# Refining a minibinder against a Pseudoalteromonas VOC family protein

A proline in a short loop between two strands marks the binding site on the target, a VOC family protein from Pseudoalteromonas. A 63-residue minibinder was modelled against this site. All structures and binding effects described here were computed, not measured in a laboratory.

Target sequence: MSNPFHLSLVVPELRLSEEFYVNFLGCKKGRDTGKWIDIIFFGHQLTLHQETETMKAQSIDHFGVILEKAEWLSIIQKVEVDTLPFVLPPNEKTNDDNSESGKFIINDPAGNLIEFKFYKKSPLIIVS

Starting binder: MSRAQRMAKAMSIVRIAIPAGQRKKAYRELVKVYLDREEVEKLADKYNMSPKRKKELIEALFE

A model of the two together, with the target as the first chain:
């Protein structure tokens, strides 16, 4: 049993951010009111709000998702094919228990940092 | 490369080129002008980007 995570972001140009998450990353869109939209972000709810004079972005360090390694690699391929720079290049390590993990970070078009990770042996129980 | 991908690339360049305290303002300003080469050049100058970073930014958005 899992409860989806919810994240809300305010972005300076809603349709530009939508294009990145939907068309580049391949996420599906949920509700769309014109002033905000839901992105189905790898099984979680990412709501994007259009910035206004009274609604401004709050600062966060970064956000992300833990993926199966095959999907983690597929995102890397999309980034590399389109020559999008990494903020943190893909790196893998073997942990003390001989399990593998990896991570990388990219920017979105609003300047948010998105971290994509995999763990061969879950640090929690990860149910796909 | 789509406009969104070009802007994501541009944001990576701005992150390197502009101090952390000015990044959010620079990001917001860039999104307003990213389709206008002359306005992006003015923005790069406003934030004192090096000639190398300014060239990279222009290439990311327009080439």
């Amino acid at each position: 049993m899992s409860n989806p995570f919810h994240l809300s972001l305010v972005v300076p140009e809603l349709r530009l951010s939508e294009e990145f998450y939907v068309n580049f990353l391949g996420c599906k869109k949920g509700r769309d009111t014109g002033k905000w939209i839901d992105i189905i972000f790898f099984g979680h709810q990412l709501t994007l709000h259009q910035e206004t004079e009274t609604m401004k972005a709050q600062s966060i360090d970064h956000f992300g998702v833990i993926l199966e390694k095959a999907e983690w690699l597929s995102i890397i391929q999309k980034v590399e094919v389109d020559t999008l720079p990494f903020v943190l290049p893909p790196n893998e390590k073997t942990n003390d228990d001989n399990s593998e993990s990896g991570k990388f970070i990219i920017n979105d078009p609003a300047g948010n940092l998105i971290e994509f990770k995999f763990y061969k042996k879950s640090p929690l129980i990860i149910v796909s | 490369m789509s406009r969104a991908q070009r802007m994501a690339k541009a944001m990576s360049i701005v992150r390197i080129a502009i101090p952390a305290g000015q990044r959010k303002k620079a990001y917001r300003e860039l999104v307003k002008v990213y389709l206008d080469r002359e306005e992006v050049e003015k923005l790069a100058d406003k934030y004192n980007m090096s000639p190398k970073r300014k060239k990279e930014l222009i290439e990311a958005l327009f080439e």

The binder's first helix lay across that proline, Pro109, and the target's Leu16, Phe20 and Pro85. Its second helix reached the target's Pro12, Glu13 and Glu51. Each trial made one or two swaps in the parent, meaning the best design up to that point.

## 1. M11L

Taken alone, M11L was predicted to bind far less tightly than the parent. Met11, on the binder's first helix, had covered the target's Asn107, Pro109, Ala110 and Gly111. Leucine kept only Pro109 and Ala110, and the binder's Ser12 lost a backbone hydrogen bond to Asn107. Both side chains are hydrophobic, so shape was the likely problem. The swap was dropped.

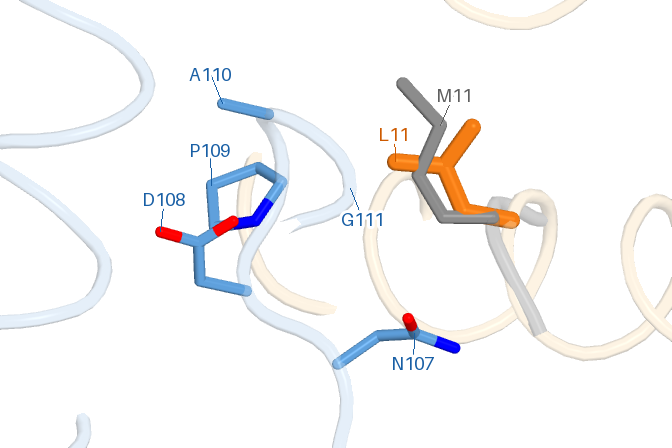
M11L beside target residues Asn107 to Gly111, with the old side chain in gray, the new one in orange and the target's residues in blue. These views use one predicted model apiece and draw its polar contacts as dashes; the discussion ignores those that don't recur across predictions.

## 2. M11N and V31L

Against the target, the M11N and V31L variant performed far worse than the parent in the predictions. The binder's Asn11 hydrogen-bonded to the backbone of target Asp108 and Pro109 but left Ala110 and Gly111 uncovered. On the second helix, Leu31 kept the target's Pro12 and lost Glu13. The new bonds apparently could not repay the lost packing, though either swap might have been responsible. Neither was kept.

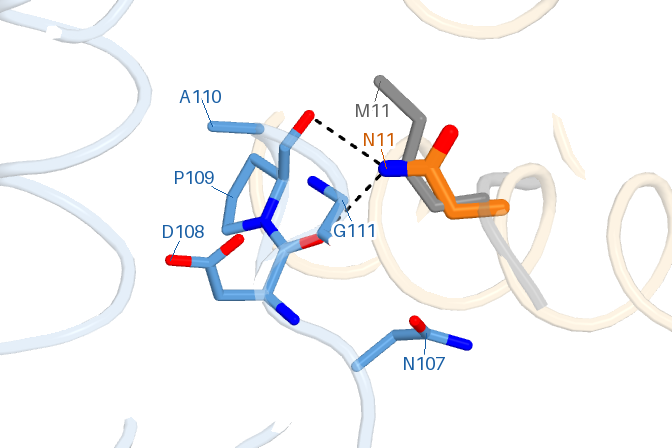
M11N with target residues Asn107 to Gly111.

## 3. A8V

The A8V variant was a better predicted binder than the parent. Ala8, on the first helix, had touched the target's Phe20, Asp108 and Pro109. Valine held these and added Asn107, while the binder's Gln5 and Lys9 both gained contact with target Leu84. Its extra methyl groups probably filled spare room beside Phe20, outweighing the loss of Ser12's backbone hydrogen bond. This variant became the parent.

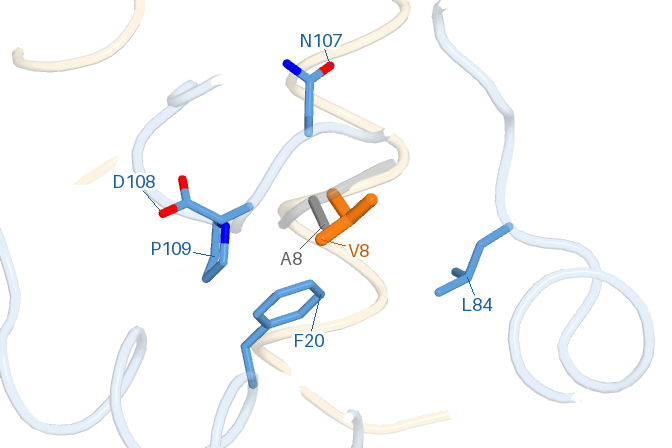
A8V among the target's Phe20, Leu84, Asn107, Asp108 and Pro109.

## 4. M11H and R15V

Compared with the parent, M11H with R15V produced much looser predicted binding. The binder's His11 touched only Asn107 of the patch that methionine had covered. One helical turn along, Arg15 had rested against the target's Val87 and Leu113, whereas the short valine made no lasting contact. Both swaps gave up packing, so the cost could not be assigned to one. Both were discarded.

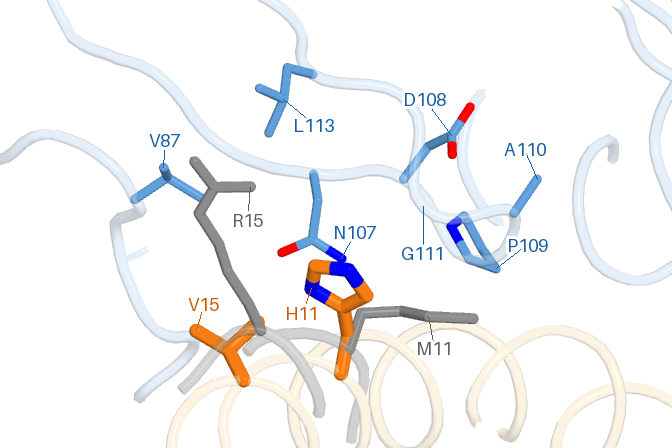
M11H and R15V with the target's Val87, Asn107 to Gly111, and Leu113.

## 5. M11I

On its own, M11I was predicted to bind about as tightly as the parent, which stayed in place. Unlike leucine, isoleucine preserved the contacts with target Asn107, Pro109, Ala110 and Gly111, suggesting that covering this patch mattered more than methionine's sulfur. The binder's Ser12 lost its remaining hydrogen bond to Asn107, while Lys9 gained one to target Thr83.

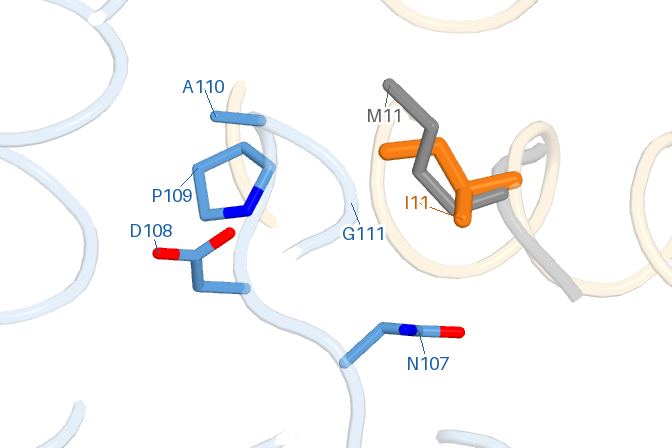
M11I against target residues Asn107 to Gly111.

## 6. V31I

The V31I variant performed worse than the parent in the model and was set aside. Like valine, the binder's Ile31 met the target's Pro12 and Glu13, and it also reached Ala110. The contacts did not explain the decline, a reminder that touching more of the target need not mean fitting it better.

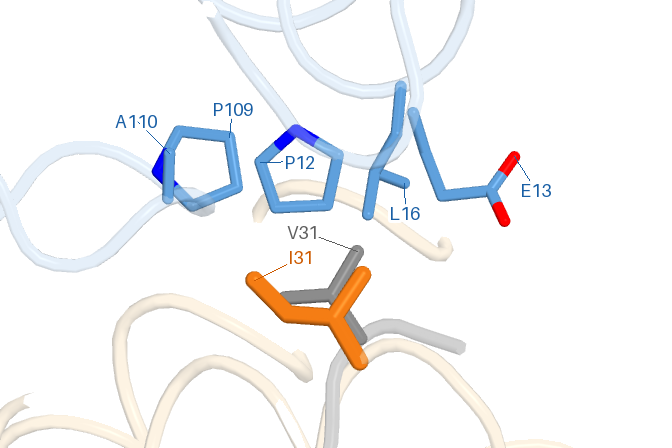
V31I near the target's Pro12, Glu13, Leu16, Pro109 and Ala110.

## 7. K9S

The K9S variant was about as good a predicted binder as the parent and was not adopted. Lys9, on the first helix, had leaned against the target's Leu84 and Pro85, and serine retained only Pro85. Lysine's long chain and positive charge therefore seemed to contribute little here.

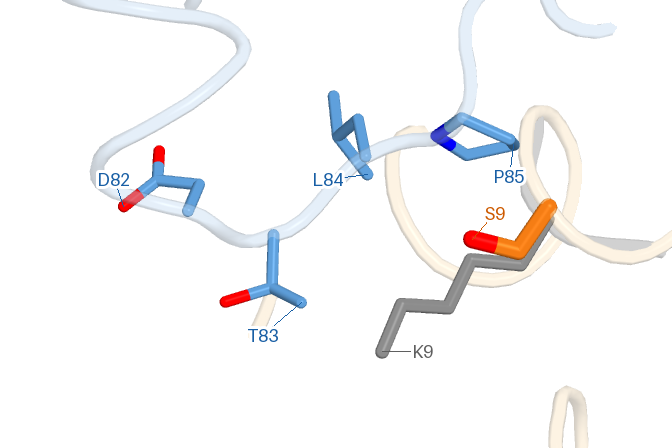
K9S beside the target's Asp82, Thr83, Leu84 and Pro85.

## 8. V8Q

V8Q produced far looser computed binding than the parent. The binder's Gln8 still touched target Phe20 and Asn107 but lost Asp108 and Pro109. A long side chain ending in a polar amide was probably ill suited to the largely nonpolar space between Phe20 and Pro109. Valine stayed.

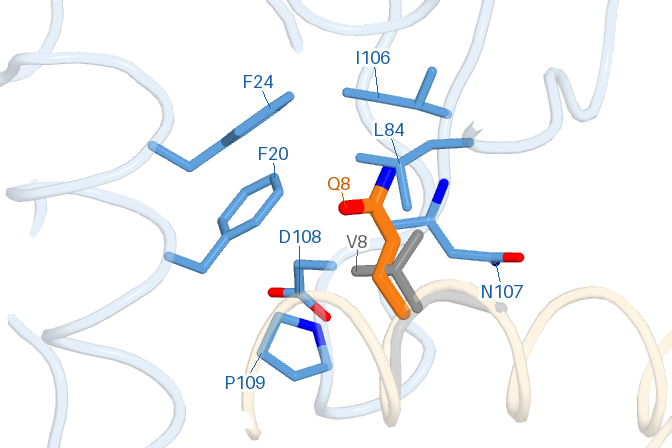
V8Q with the target's Phe20, Phe24, Leu84 and Ile106 to Pro109.

## 9. Q5S and V8I

Together, Q5S and V8I were predicted to bind less tightly than the parent. On the first helix, Ser5 kept glutamine's hydrogen bond to target Asp82 but lost its contacts with Phe24 and Leu84. The binder's Ile8 gained Leu84 and Pro85 while giving up Asn107. Lost packing at position 5 or excess bulk at position 8 could each have been the cause. Neither swap went forward.

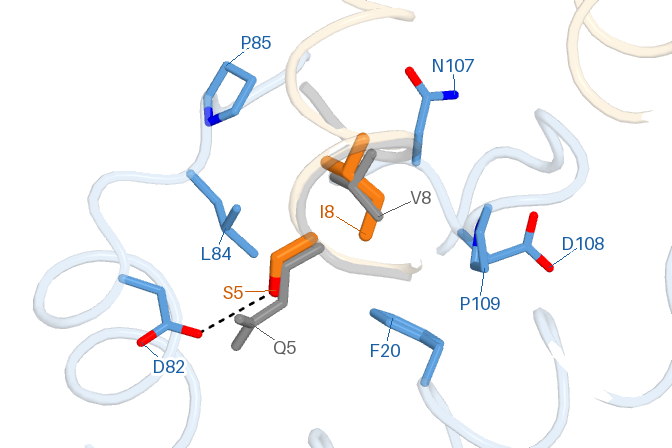
Q5S and V8I with the target's Phe20, Asp82, Leu84, Pro85 and Asn107 to Pro109.

## 10. M7F

The M7F variant performed far worse than the parent in the predictions and was dropped. On the first helix, phenylalanine touched the same target residues as methionine, Leu16 and Pro109. Nearby, however, the binder's Val8 and Ser12 lost their hold on Asn107, and Met11 lost Ala110. The rigid ring may have nudged the helix out of place where a flexible chain could adapt.

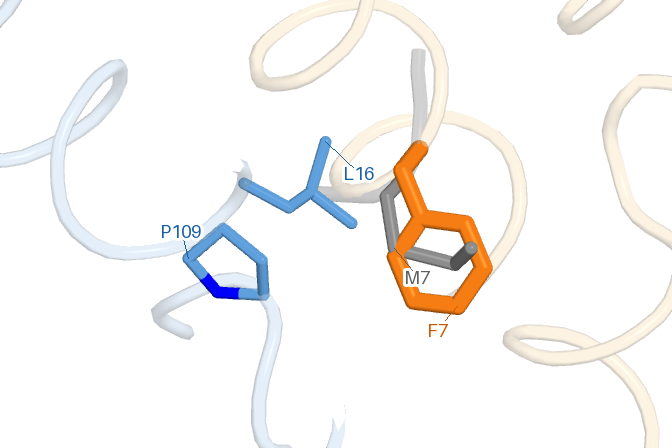
M7F with the target's Leu16 and Pro109.

## 11. K32R

The K32R variant was as good a predicted binder as the parent, near enough, and lysine was retained. On the second helix, either side chain formed a salt bridge with target Glu51 while lying close to the like charge of target Lys56. Keeping the positive charge presumably preserved both the attraction and the repulsion.

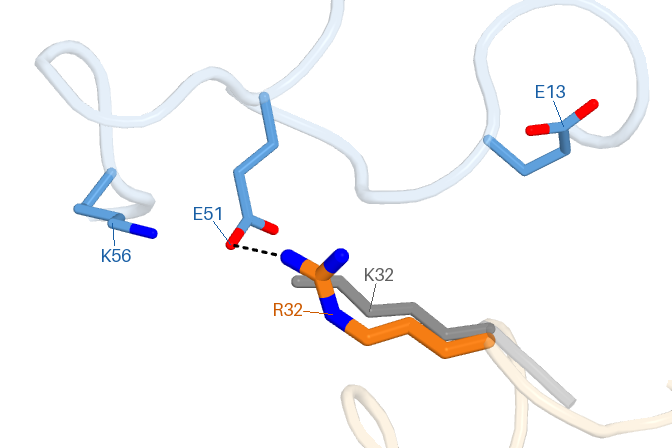
K32R near the target's Glu13, Glu51 and Lys56.

## 12. V8A and Y27F

V8A with Y27F produced looser predicted binding than the parent. Back to alanine, binder position 8 lost target Asn107 and Pro109, and Gln5 and Lys9 lost Leu84. On the second helix, Phe27 met target Gly111 as tyrosine had. Trial 3 made the reversal at position 8 the likelier cause, though the missing hydroxyl was not tested separately. Both swaps were rejected.

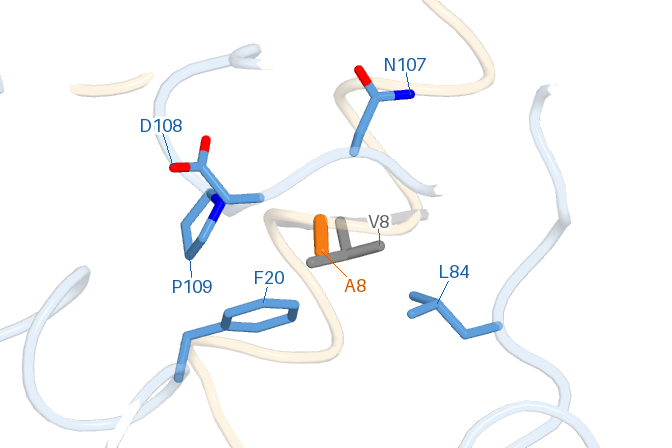
V8A among the target's Phe20, Leu84, Asn107, Asp108 and Pro109.

## 13. K9R and M11Y

The K9R and M11Y variant was predicted to bind much less tightly than the parent. The binder's Arg9 traded packing against target Leu84 and Pro85 for hydrogen bonds to Asp82 and Thr83. Its Tyr11 touched Asn107 and Gly111 but missed Pro109 and Ala110. Incomplete coverage from position 11 was again a plausible cause, although arginine could have contributed. Neither was kept.

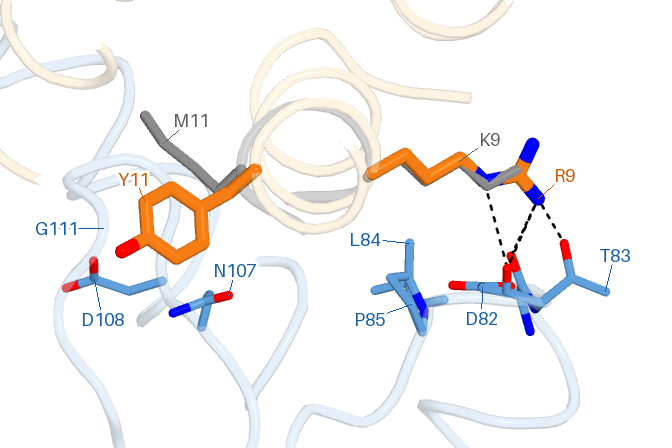
K9R and M11Y with the target's Asp82 to Pro85, Asn107, Asp108 and Gly111.

## 14. K24I

The K24I variant performed worse than the parent in the model and was discarded. Lys24, on the second helix, had hydrogen-bonded to the target's Ser59 and the backbone of Ile60. Isoleucine's side chain cannot form such bonds and only grazed Ser59, which suggested that this loop preferred a polar partner.

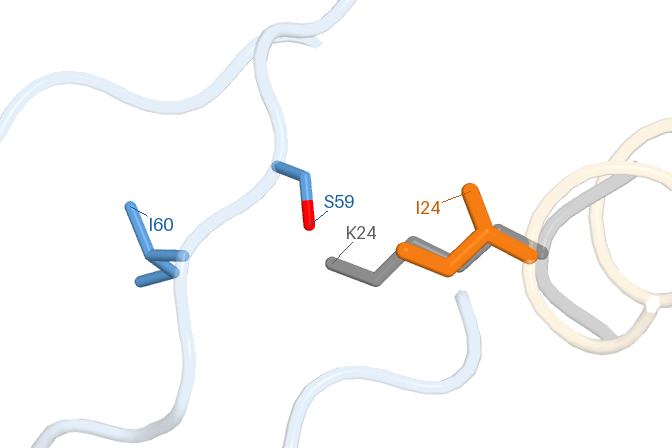
K24I beside the target's Ser59 and Ile60.

## 15. K24H

The K24H variant was roughly as good a predicted binder as the parent, so lysine remained. The binder's His24 kept the hydrogen bond to target Ser59 but not the one to Ile60. Read alongside K24I, this pointed to Ser59 as the more useful partner.

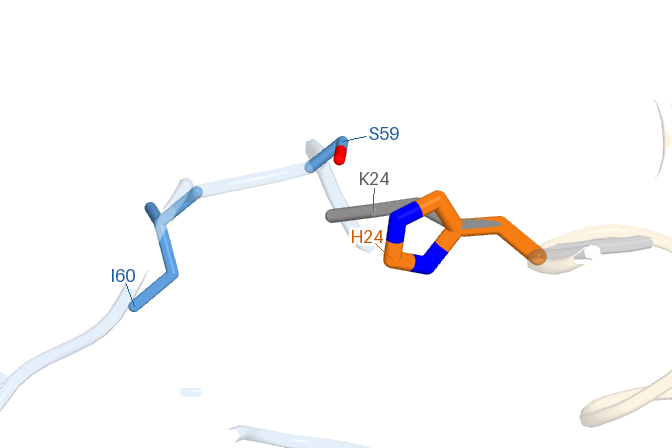
K24H beside the target's Ser59 and Ile60.

## 16. Q5L and S12Q

Compared with the parent, Q5L with S12Q produced tighter predicted binding. The binder's Leu5 gave up the hydrogen bond to target Asp82 but nestled against Phe24, Asp82 and Leu84, a mostly nonpolar setting. Further along the helix, Gln12 kept serine's contact with target Pro85 and its hydrogen bond to Asn107. Being longer, it also reached Val87 and hydrogen-bonded to the backbone of Phe86. Either swap, or both, could have supplied the gain, and both were carried forward.

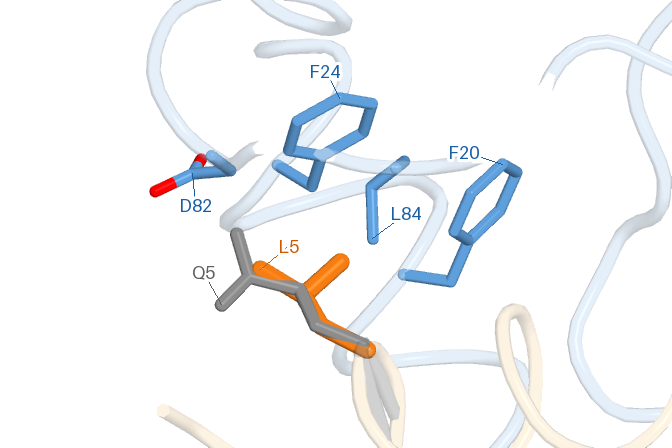
Q5L with the target's Phe20, Phe24, Asp82 and Leu84.

## The resulting design

The best design overall combined Q5L, A8V and S12Q. It was predicted to bind far better than the starting binder, with a confidently modelled interface.

Final binder: MSRALRMVKAMQIVRIAIPAGQRKKAYRELVKVYLDREEVEKLADKYNMSPKRKKELIEALFE

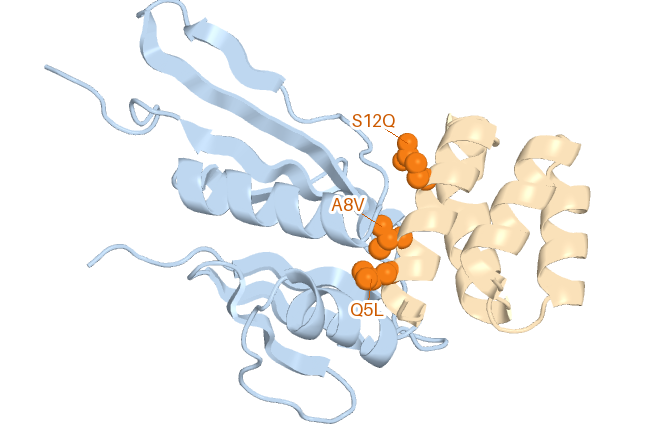
The whole final complex, with the target in pale blue, the binder in pale orange and the side chains that differ from the start as orange spheres.

## What this target wants from a binder

The predictions favored a closely fitted first helix. Binder position 8 did best with a compact hydrophobic side chain, valine, between the target's Phe20 and Pro109. Position 11 called for methionine or isoleucine covering Asn107 and Pro109 to Gly111, and position 7 preferred flexible methionine to phenylalanine. Leucine at 5, against the target's Phe24 and Leu84, and glutamine at 12, bridging Phe86 and Asn107, were favored as a pair.

On the second helix, the predictions favored a hydrogen-bonding side chain at 24 and valine at 31. Lysine and arginine served equally at 32, and position 9 on the first helix tolerated serine. The changes to avoid were glutamine at 8, phenylalanine at 7, isoleucine at 24 or 31, and leucine at 11. Polar or aromatic residues at 11 also fared poorly, though only ever alongside a second swap.